# Side-chain variants of a minibinder against ribosome-binding factor A

The site on ribosome-binding factor A, from unclassified Betaproteobacteria, poses a mixed chemical problem. A helix presents leucines and an isoleucine among arginines, while the neighboring strands and loops set acidic groups beside valines and aromatic rings. A binder has to cover the nonpolar surface without stripping water from charges that it cannot pair.

Target sequence: MRRRASSRRSGRLSRVGEQVRRELADILRRDVRDPRVAGISLTDVEISPDYAHAVVFFSCLDAAQVPSATEGLGRAAGFLRSQLAQRVKLYAIPDLRFVYDESIERGDRLSRLIDGLRTPDGD

Starting design, a helical minibinder of 91 residues: SPPSPSFLRRLALNKRYYEAAKEAVELLKARLKREGTPRAREFSKRLQELLDDLEARLEAYEASGGDLDLAAAVAEGINELYDKIMEVADA

Computed backbone of the complex, before any changes:
Amino acid sequence: MRRRASSRRSGRLSRVGEQVRRELADILRRDVRDPRVAGISLTDVEISPDYAHAVVFFSCLDAAQVPSATEGLGRAAGFLRSQLAQRVKLYAIPDLRFVYDESIERGDRLSRLIDGLRTPDGD
Amino acid sequence: SPPSPSFLRRLALNKRYYEAAKEAVELLKARLKREGTPRAREFSKRLQELLDDLEARLEAYEASGGDLDLAAAVAEGINELYDKIMEVADA
């Protein structure tokens, strides 16, 4: 069972993470013109307890765009962090790491595989 | 206070993947059992090992409340299991 102090820390980190996700999504939509990041969605933000680092999970409508989207986000990371610093009042603004959200894509592919295994004429 | 929305979303997505992978493994193991060869038995054993390993990684990630190294470990477990599922499905 998680301790009460641990639960309160987790609650603060989750609120900050969701705020960061929302602000980054807005910055990407309004202020980033790189076509490589068009059509991505930020799905999740996890922040380290010291606020020094964040992992920003993203998805793409088209999985073929993942390499270029990852490169574009990586190149924009410093700009995004700088803009984030102007939008949120945090002790520290985390360094941003962008990670493709593989579980969504692979879950969809598994669902299609399962459908094929359950319908013999779907081989 | 409840856990973070972002942690809960990540956990739910990974659990959803696990449930789908478990179903795929069960269907593949049934097909492999009908085949009955030593190779089929080896594939069945390996699929189950990887599924159990992913479950263990996911449980650790949940217990940690979102540890970043454990998030990476879950992603690796997903990759390993997915690759084997697709290998067996194509075989």

All structures and changes in binding described here are computed predictions, not measurements. Each variant is made from, and compared with, the working design, meaning the best design up to that point.

## P3T/Y61W

The P3T/Y61W variant is expected to be a weaker binder than the starting design and is set aside. Binder Pro3, in a loop, only grazes target Arg2 and Ser10, and threonine finds no lasting partner. In helix 2, binder Tyr61 hydrogen-bonds to target Glu46, whereas tryptophan makes no stable contact. Losing the hydroxyl may be the cost, even though binder Ser6 picks up a bond to Glu46, but the mutations are not tested separately.

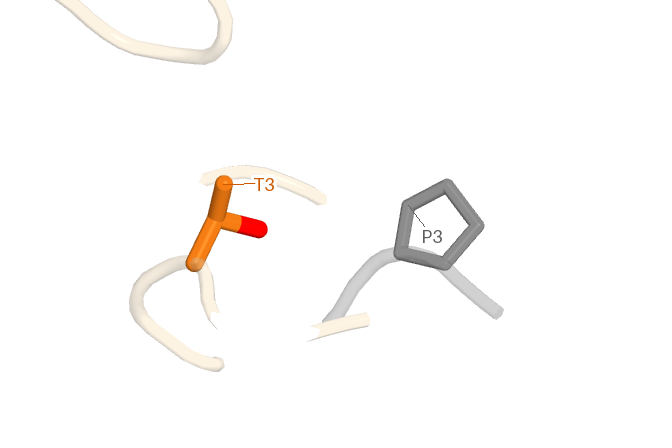
P3T is shown with the old side chain gray and the new one orange; target residues, blue in the close-ups, are too distant to appear here. The close-ups each come from a single predicted structure, whose polar contacts are dashed; the text goes by what most predictions agree on, which may be fewer bonds.

## M86F

M86F, in helix 3, is expected to give a much stronger binder. Methionine only brushes target Arg109 and Leu113, while phenylalanine packs against Arg109 and Leu110. A rigid, flat ring plausibly covers the leucine and the arginine's aliphatic stem better than a flexible chain does.

Elsewhere, binder Tyr17 leaves target Arg106 and Leu110 for Glu102, binder Ala20 loses Leu110, and binder Ser6 gains a backbone hydrogen bond to target Ser14. This variant becomes the working design.

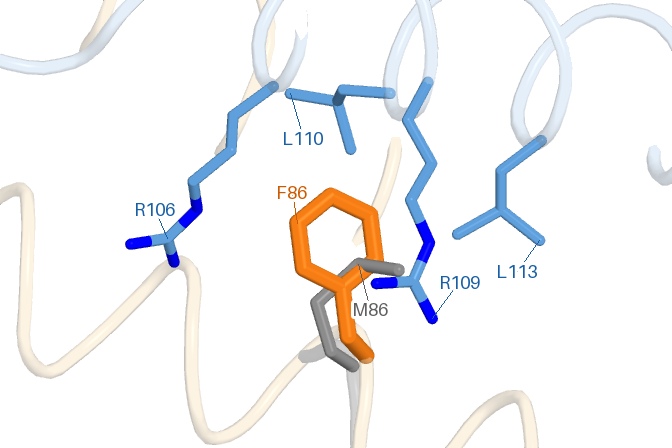
M86F is shown with target Arg106, Arg109, Leu110 and Leu113.

## L27F

With L27F in helix 1, a much weaker binder is expected. Leucine rests against target Ile114, Leu117 and Arg118, and phenylalanine gives up Ile114. The salt bridge from binder Glu76 to target Arg97 also disappears. Branched leucine appears to fit this end of the target helix better than a ring, and it is retained.

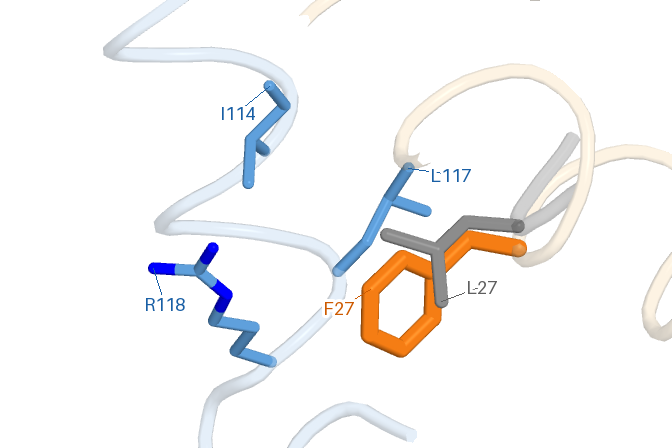
L27F is shown beside target Ile114, Leu117 and Arg118.

## A75L/Y82Q

The helix 3 variant A75L/Y82Q is expected to be a far weaker binder. Binder Ala75 lightly touches target Phe57, Val99 and Tyr100, yet the larger leucine holds no contact. Binder Tyr82 packs against target Glu102 and Leu110, whereas glutamine hydrogen-bonds to Arg106, and the binder shifts on the target. Lost aromatic packing is a possible cause, though neither mutation can be blamed alone. Both are dropped.

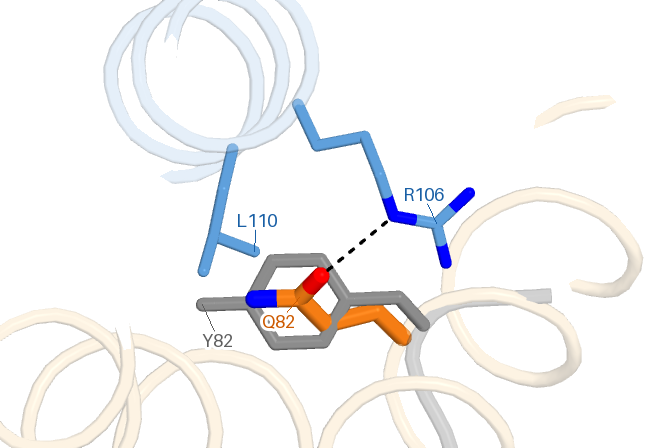
Y82Q is shown with target Arg106 and Leu110.

## E23Y

A much weaker binder is expected from E23Y, in helix 1. Glutamate lies against target Ile114 and forms a salt bridge with Arg118. Tyrosine touches both residues but cannot pair with the charge, which suggests that packing does not substitute for the carboxylate here. The working design keeps Glu23.

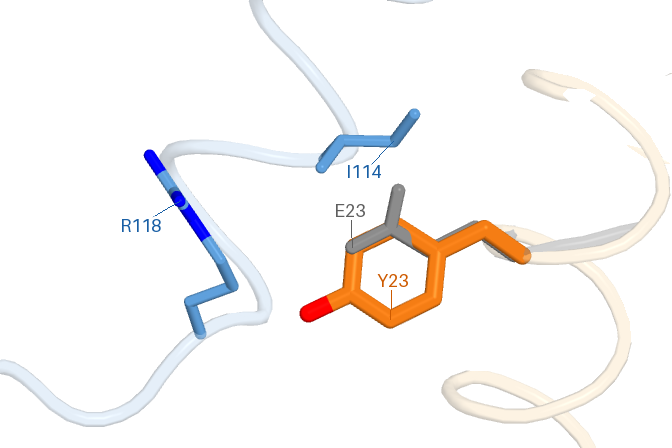
E23Y is shown next to target Ile114 and Arg118.

## Y82H

Y82H is expected to make the design a much weaker binder and is not kept. Histidine leans on target Arg106 in place of tyrosine's partners, Glu102 and Leu110. The binder moves, and its Arg10 loses a salt bridge to target Asp44. Although binder Tyr17 and Ala20 regain Leu110, the smaller, more polar ring seems unable to hold the previous arrangement.

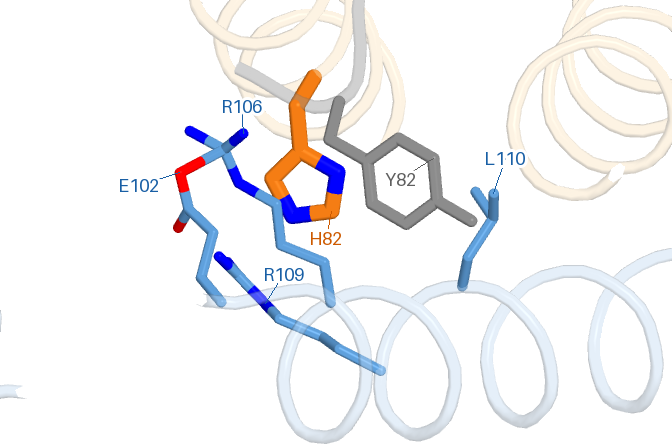
Y82H is shown among target Glu102, Arg106, Arg109 and Leu110.

## F86W

Enlarging the ring with F86W is expected to yield a far weaker binder. Tryptophan keeps target Arg109 but trades Leu110 for Leu113. Binder Tyr17 and Asn79 also lose their hydrogen bonds to the target backbone, at Glu102 and Tyr100 respectively. The indole may be too large to sit where the phenyl ring does, and Phe86 stays.

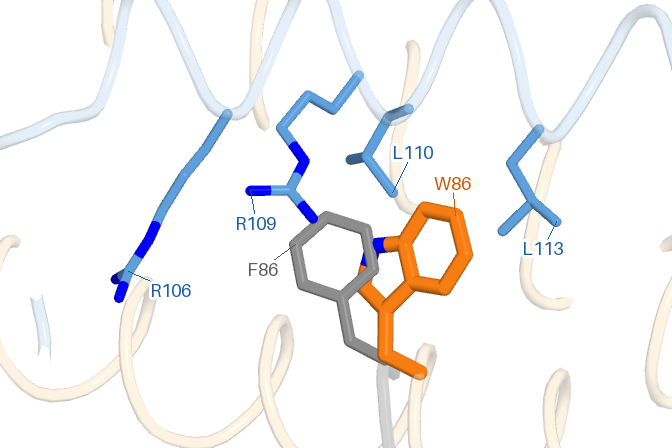
F86W is shown against target Arg106, Arg109, Leu110 and Leu113.

## Y82R

The Y82R variant is expected to be a much weaker binder. Arginine packs against target Tyr100 and Glu102 and forms a salt bridge with the latter, but it lacks tyrosine's contact with Leu110. Glutamine and histidine lose that contact too, so spanning Glu102 and Leu110 probably matters more than adding a polar bond. The binder keeps Tyr82.

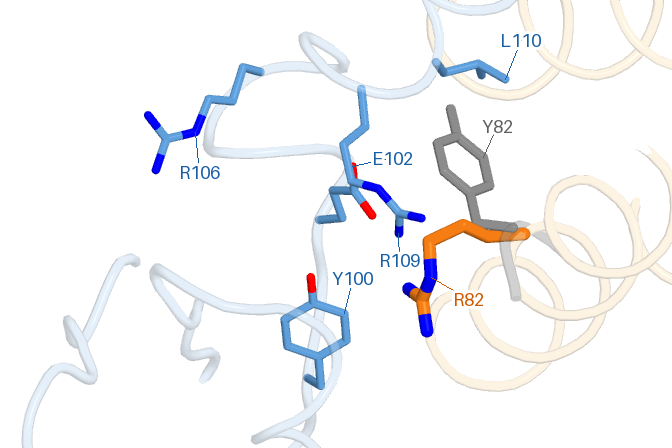
Y82R is shown with target Tyr100, Glu102, Arg106, Arg109 and Leu110.

## F86S

After F86S, the design is expected to be a weaker binder, so phenylalanine remains. Small, polar serine has no persistent contact where the ring covers target Arg109 and Leu110. The penalty is milder than with tryptophan, suggesting that an unfilled site is easier to tolerate than an ill-fitting ring.

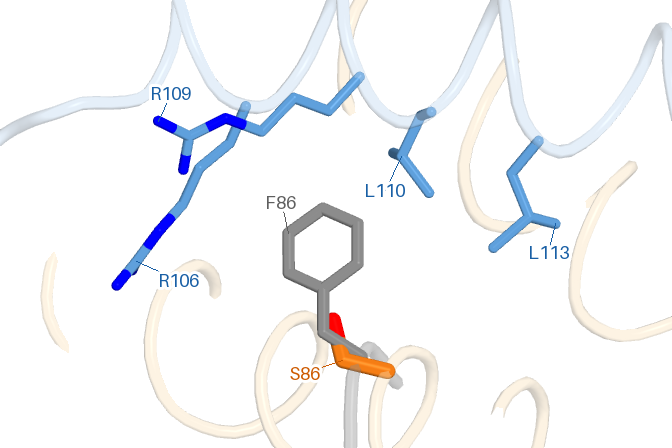
F86S is shown facing target Arg106, Arg109, Leu110 and Leu113.

## N79T

N79T, in helix 3, is expected to turn the working design into a much weaker binder, and the variant is set aside. Asparagine packs against target Tyr100 and hydrogen-bonds to its backbone. The threonine variant cannot be placed reliably on the target, so its contacts offer no explanation. A shorter side chain may miss a bond that matters in this particular sequence.

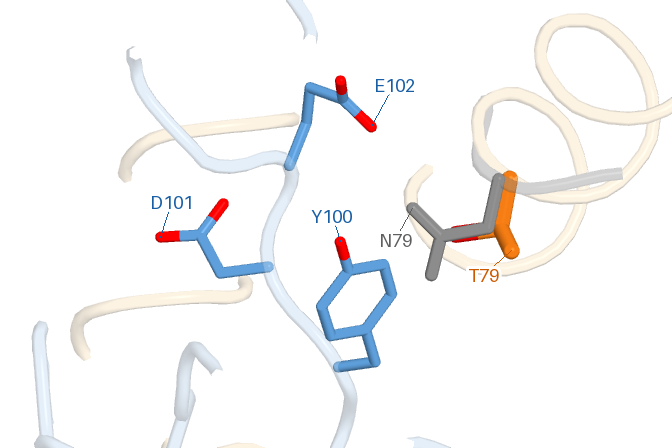
N79T is overlaid on the working design's pose, with target Tyr100, Asp101 and Glu102.

## A24I

A far weaker binder is expected when helix 1 carries A24I. Alanine sits directly against target Ile114, and no dependable complex is predicted with isoleucine. Crowding is a reasonable guess, since a branched side chain needs much more room than a methyl group. Binder Ala24 is kept.

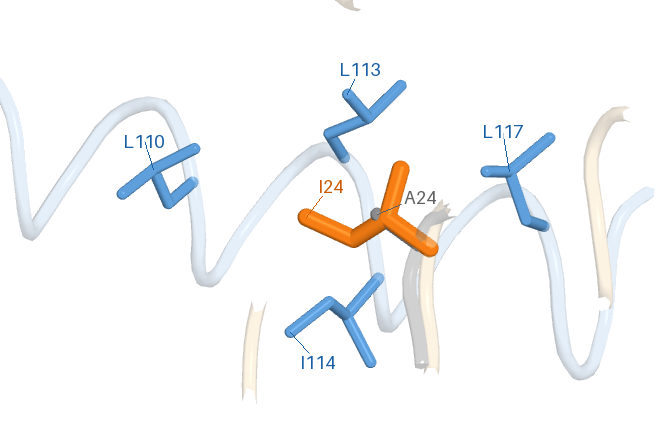
A24I is shown with target Leu110, Leu113, Ile114 and Leu117.

## L68K

L68K, in helix 3, is expected to produce a much weaker binder and is discarded. Leucine nestles among target Glu46, Ile47, Ser48, His53, Ala54 and Val55, mostly on the strands. With lysine, the binder's placement is uncertain. Burying a charge in this patch probably costs more than the nearby glutamate can repay.

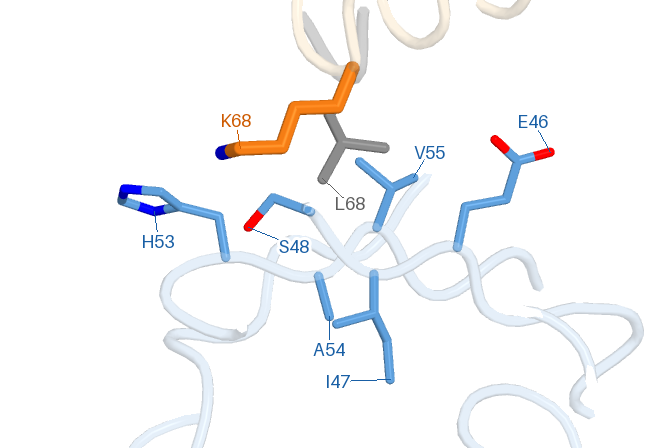
L68K is overlaid on the working design's pose, with target Glu46, Ile47, Ser48, His53, Ala54 and Val55.

## A72K

One helical turn along, A72K is expected to give a far weaker binder. Alanine lies against target Arg97, while the lysine variant has no well-defined binding mode. A long, positive side chain could both crowd and repel that arginine. The working design retains Ala72.

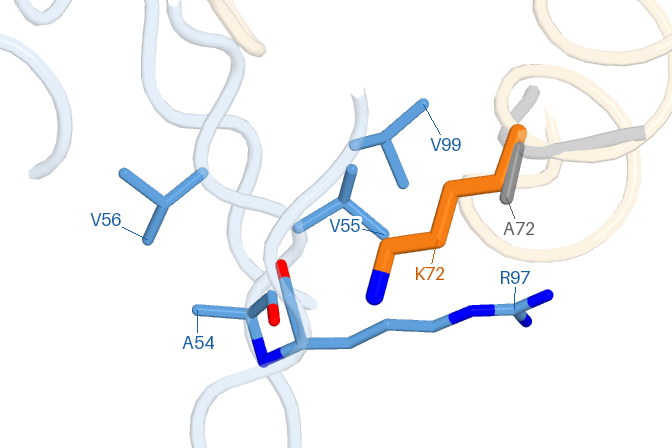
A72K is overlaid on the working design's pose, with target Ala54, Val55, Val56, Arg97 and Val99.

## E23N/A24L

Together, E23N/A24L are expected to make a much weaker binder, and neither is carried forward. Both original residues touch target Ile114, and binder Glu23 also pairs with target Arg118. The predicted complex is too uncertain to assign new contacts. Lost charge and added bulk would each agree with the earlier variants at these positions, but their shares are unknown.

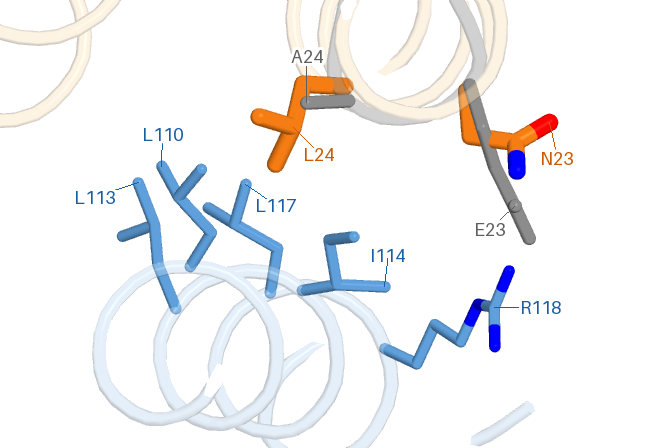
E23N/A24L is shown with target Leu110, Leu113, Ile114, Leu117 and Arg118.

## Y17R

With Y17R in helix 1, the design is expected to be a stronger binder. Arginine preserves tyrosine's packing against target Glu102 and the hydrogen bond to its backbone, and adds a salt bridge to Asp101. A long, positive side chain appears well matched to this acidic loop. Binder Ile85 also gains contact with target Leu110, and binder Phe86 with target Arg106. The working design now carries Y17R/M86F.

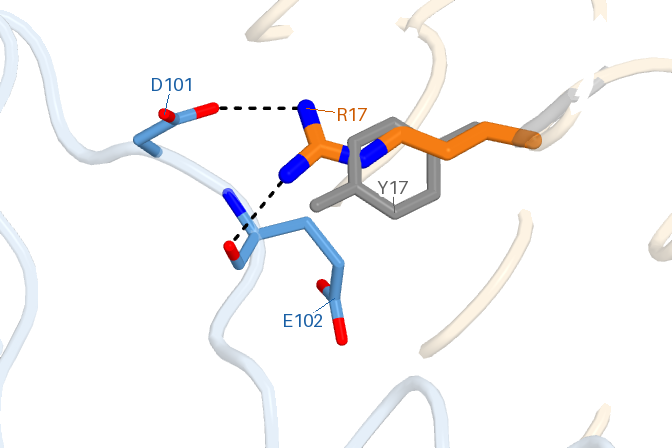
Y17R is shown beside target Asp101 and Glu102.

## A71S

The A71S variant, changed in helix 3, is expected to bind about as well as the working design. Alanine skims target Glu46 and Phe57, and serine adds a hydrogen bond to Glu46. Binder Pro2 meanwhile loses a backbone hydrogen bond to target Ser10. The new bond may do little more than replace one to water. The working design is unchanged.

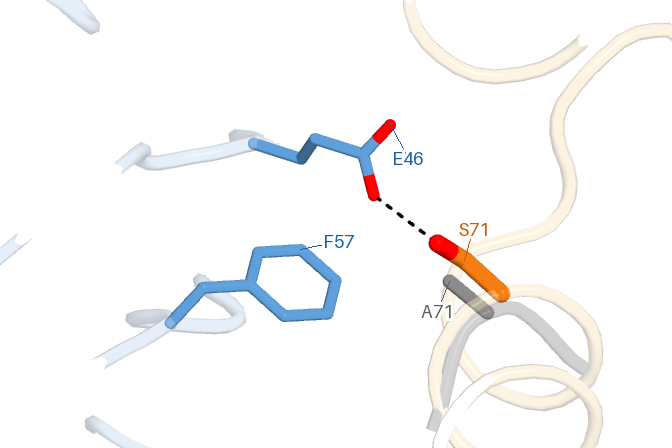
A71S is shown with target Glu46 and Phe57.

## A71S/N79T

A stronger binder is expected from A71S/N79T, and both mutations are kept. Binder Ser71 again hydrogen-bonds to target Glu46. Binder Thr79 stays against target Tyr100 but lacks asparagine's bond to the backbone.

Because A71S alone is neutral, adding N79T makes the difference in this setting, although the same mutation is strongly unfavorable without binder Arg17 and Ser71. Either or both may steady the complex enough to make the asparagine bond dispensable. The contacts do not explain why threonine is then preferred.

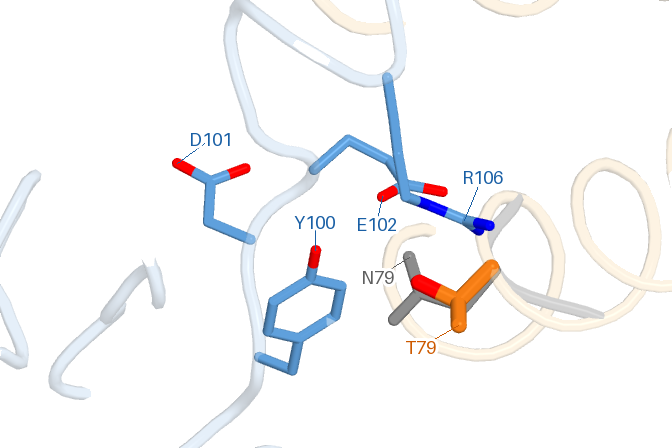
N79T is shown with target Tyr100, Asp101, Glu102 and Arg106.

## The final design

The best design overall carries Y17R/A71S/N79T/M86F. It is expected to be a much stronger binder than the starting design, and its interface is predicted with confidence.

Final sequence: SPPSPSFLRRLALNKRRYEAAKEAVELLKARLKREGTPRAREFSKRLQELLDDLEARLEAYEASGGDLDLSAAVAEGITELYDKIFEVADA

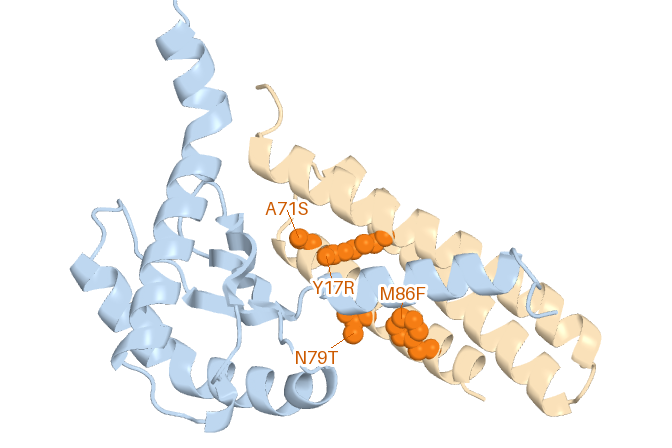
The final complex is shown with the target pale blue, the binder pale orange and the side chains that differ from the start as orange spheres.

## What this target wants from a binder

Along the target helix, the predictions favor nonpolar side chains of closely matched size. Binder Phe86 and Tyr82 cover target Leu110, supported by binder Ile85, while the binder's small Ala24 and branched Leu27 meet target Ile114. Over the strands, the preference is for leucine at binder position 68 and alanine at 72.

Around this packing, the predictions favor complementary charges: binder Arg17 at target Asp101 and Glu102, and binder Glu23 at target Arg118. In the final model, binder Arg10 also pairs with target Asp44 and Asp101, and the hydroxyls of binder Tyr61 and Ser71 bond to target Glu46. Threonine at binder position 79 is favored only in the variant that also has Arg17 and Ser71.

On the binder, the predictions argue against extra bulk at 24 and 27, lysine at 68 or 72, removing the acid at 23, and tryptophan or serine at 86. They also disfavor giving up the packing of Tyr82, even in return for a new salt bridge.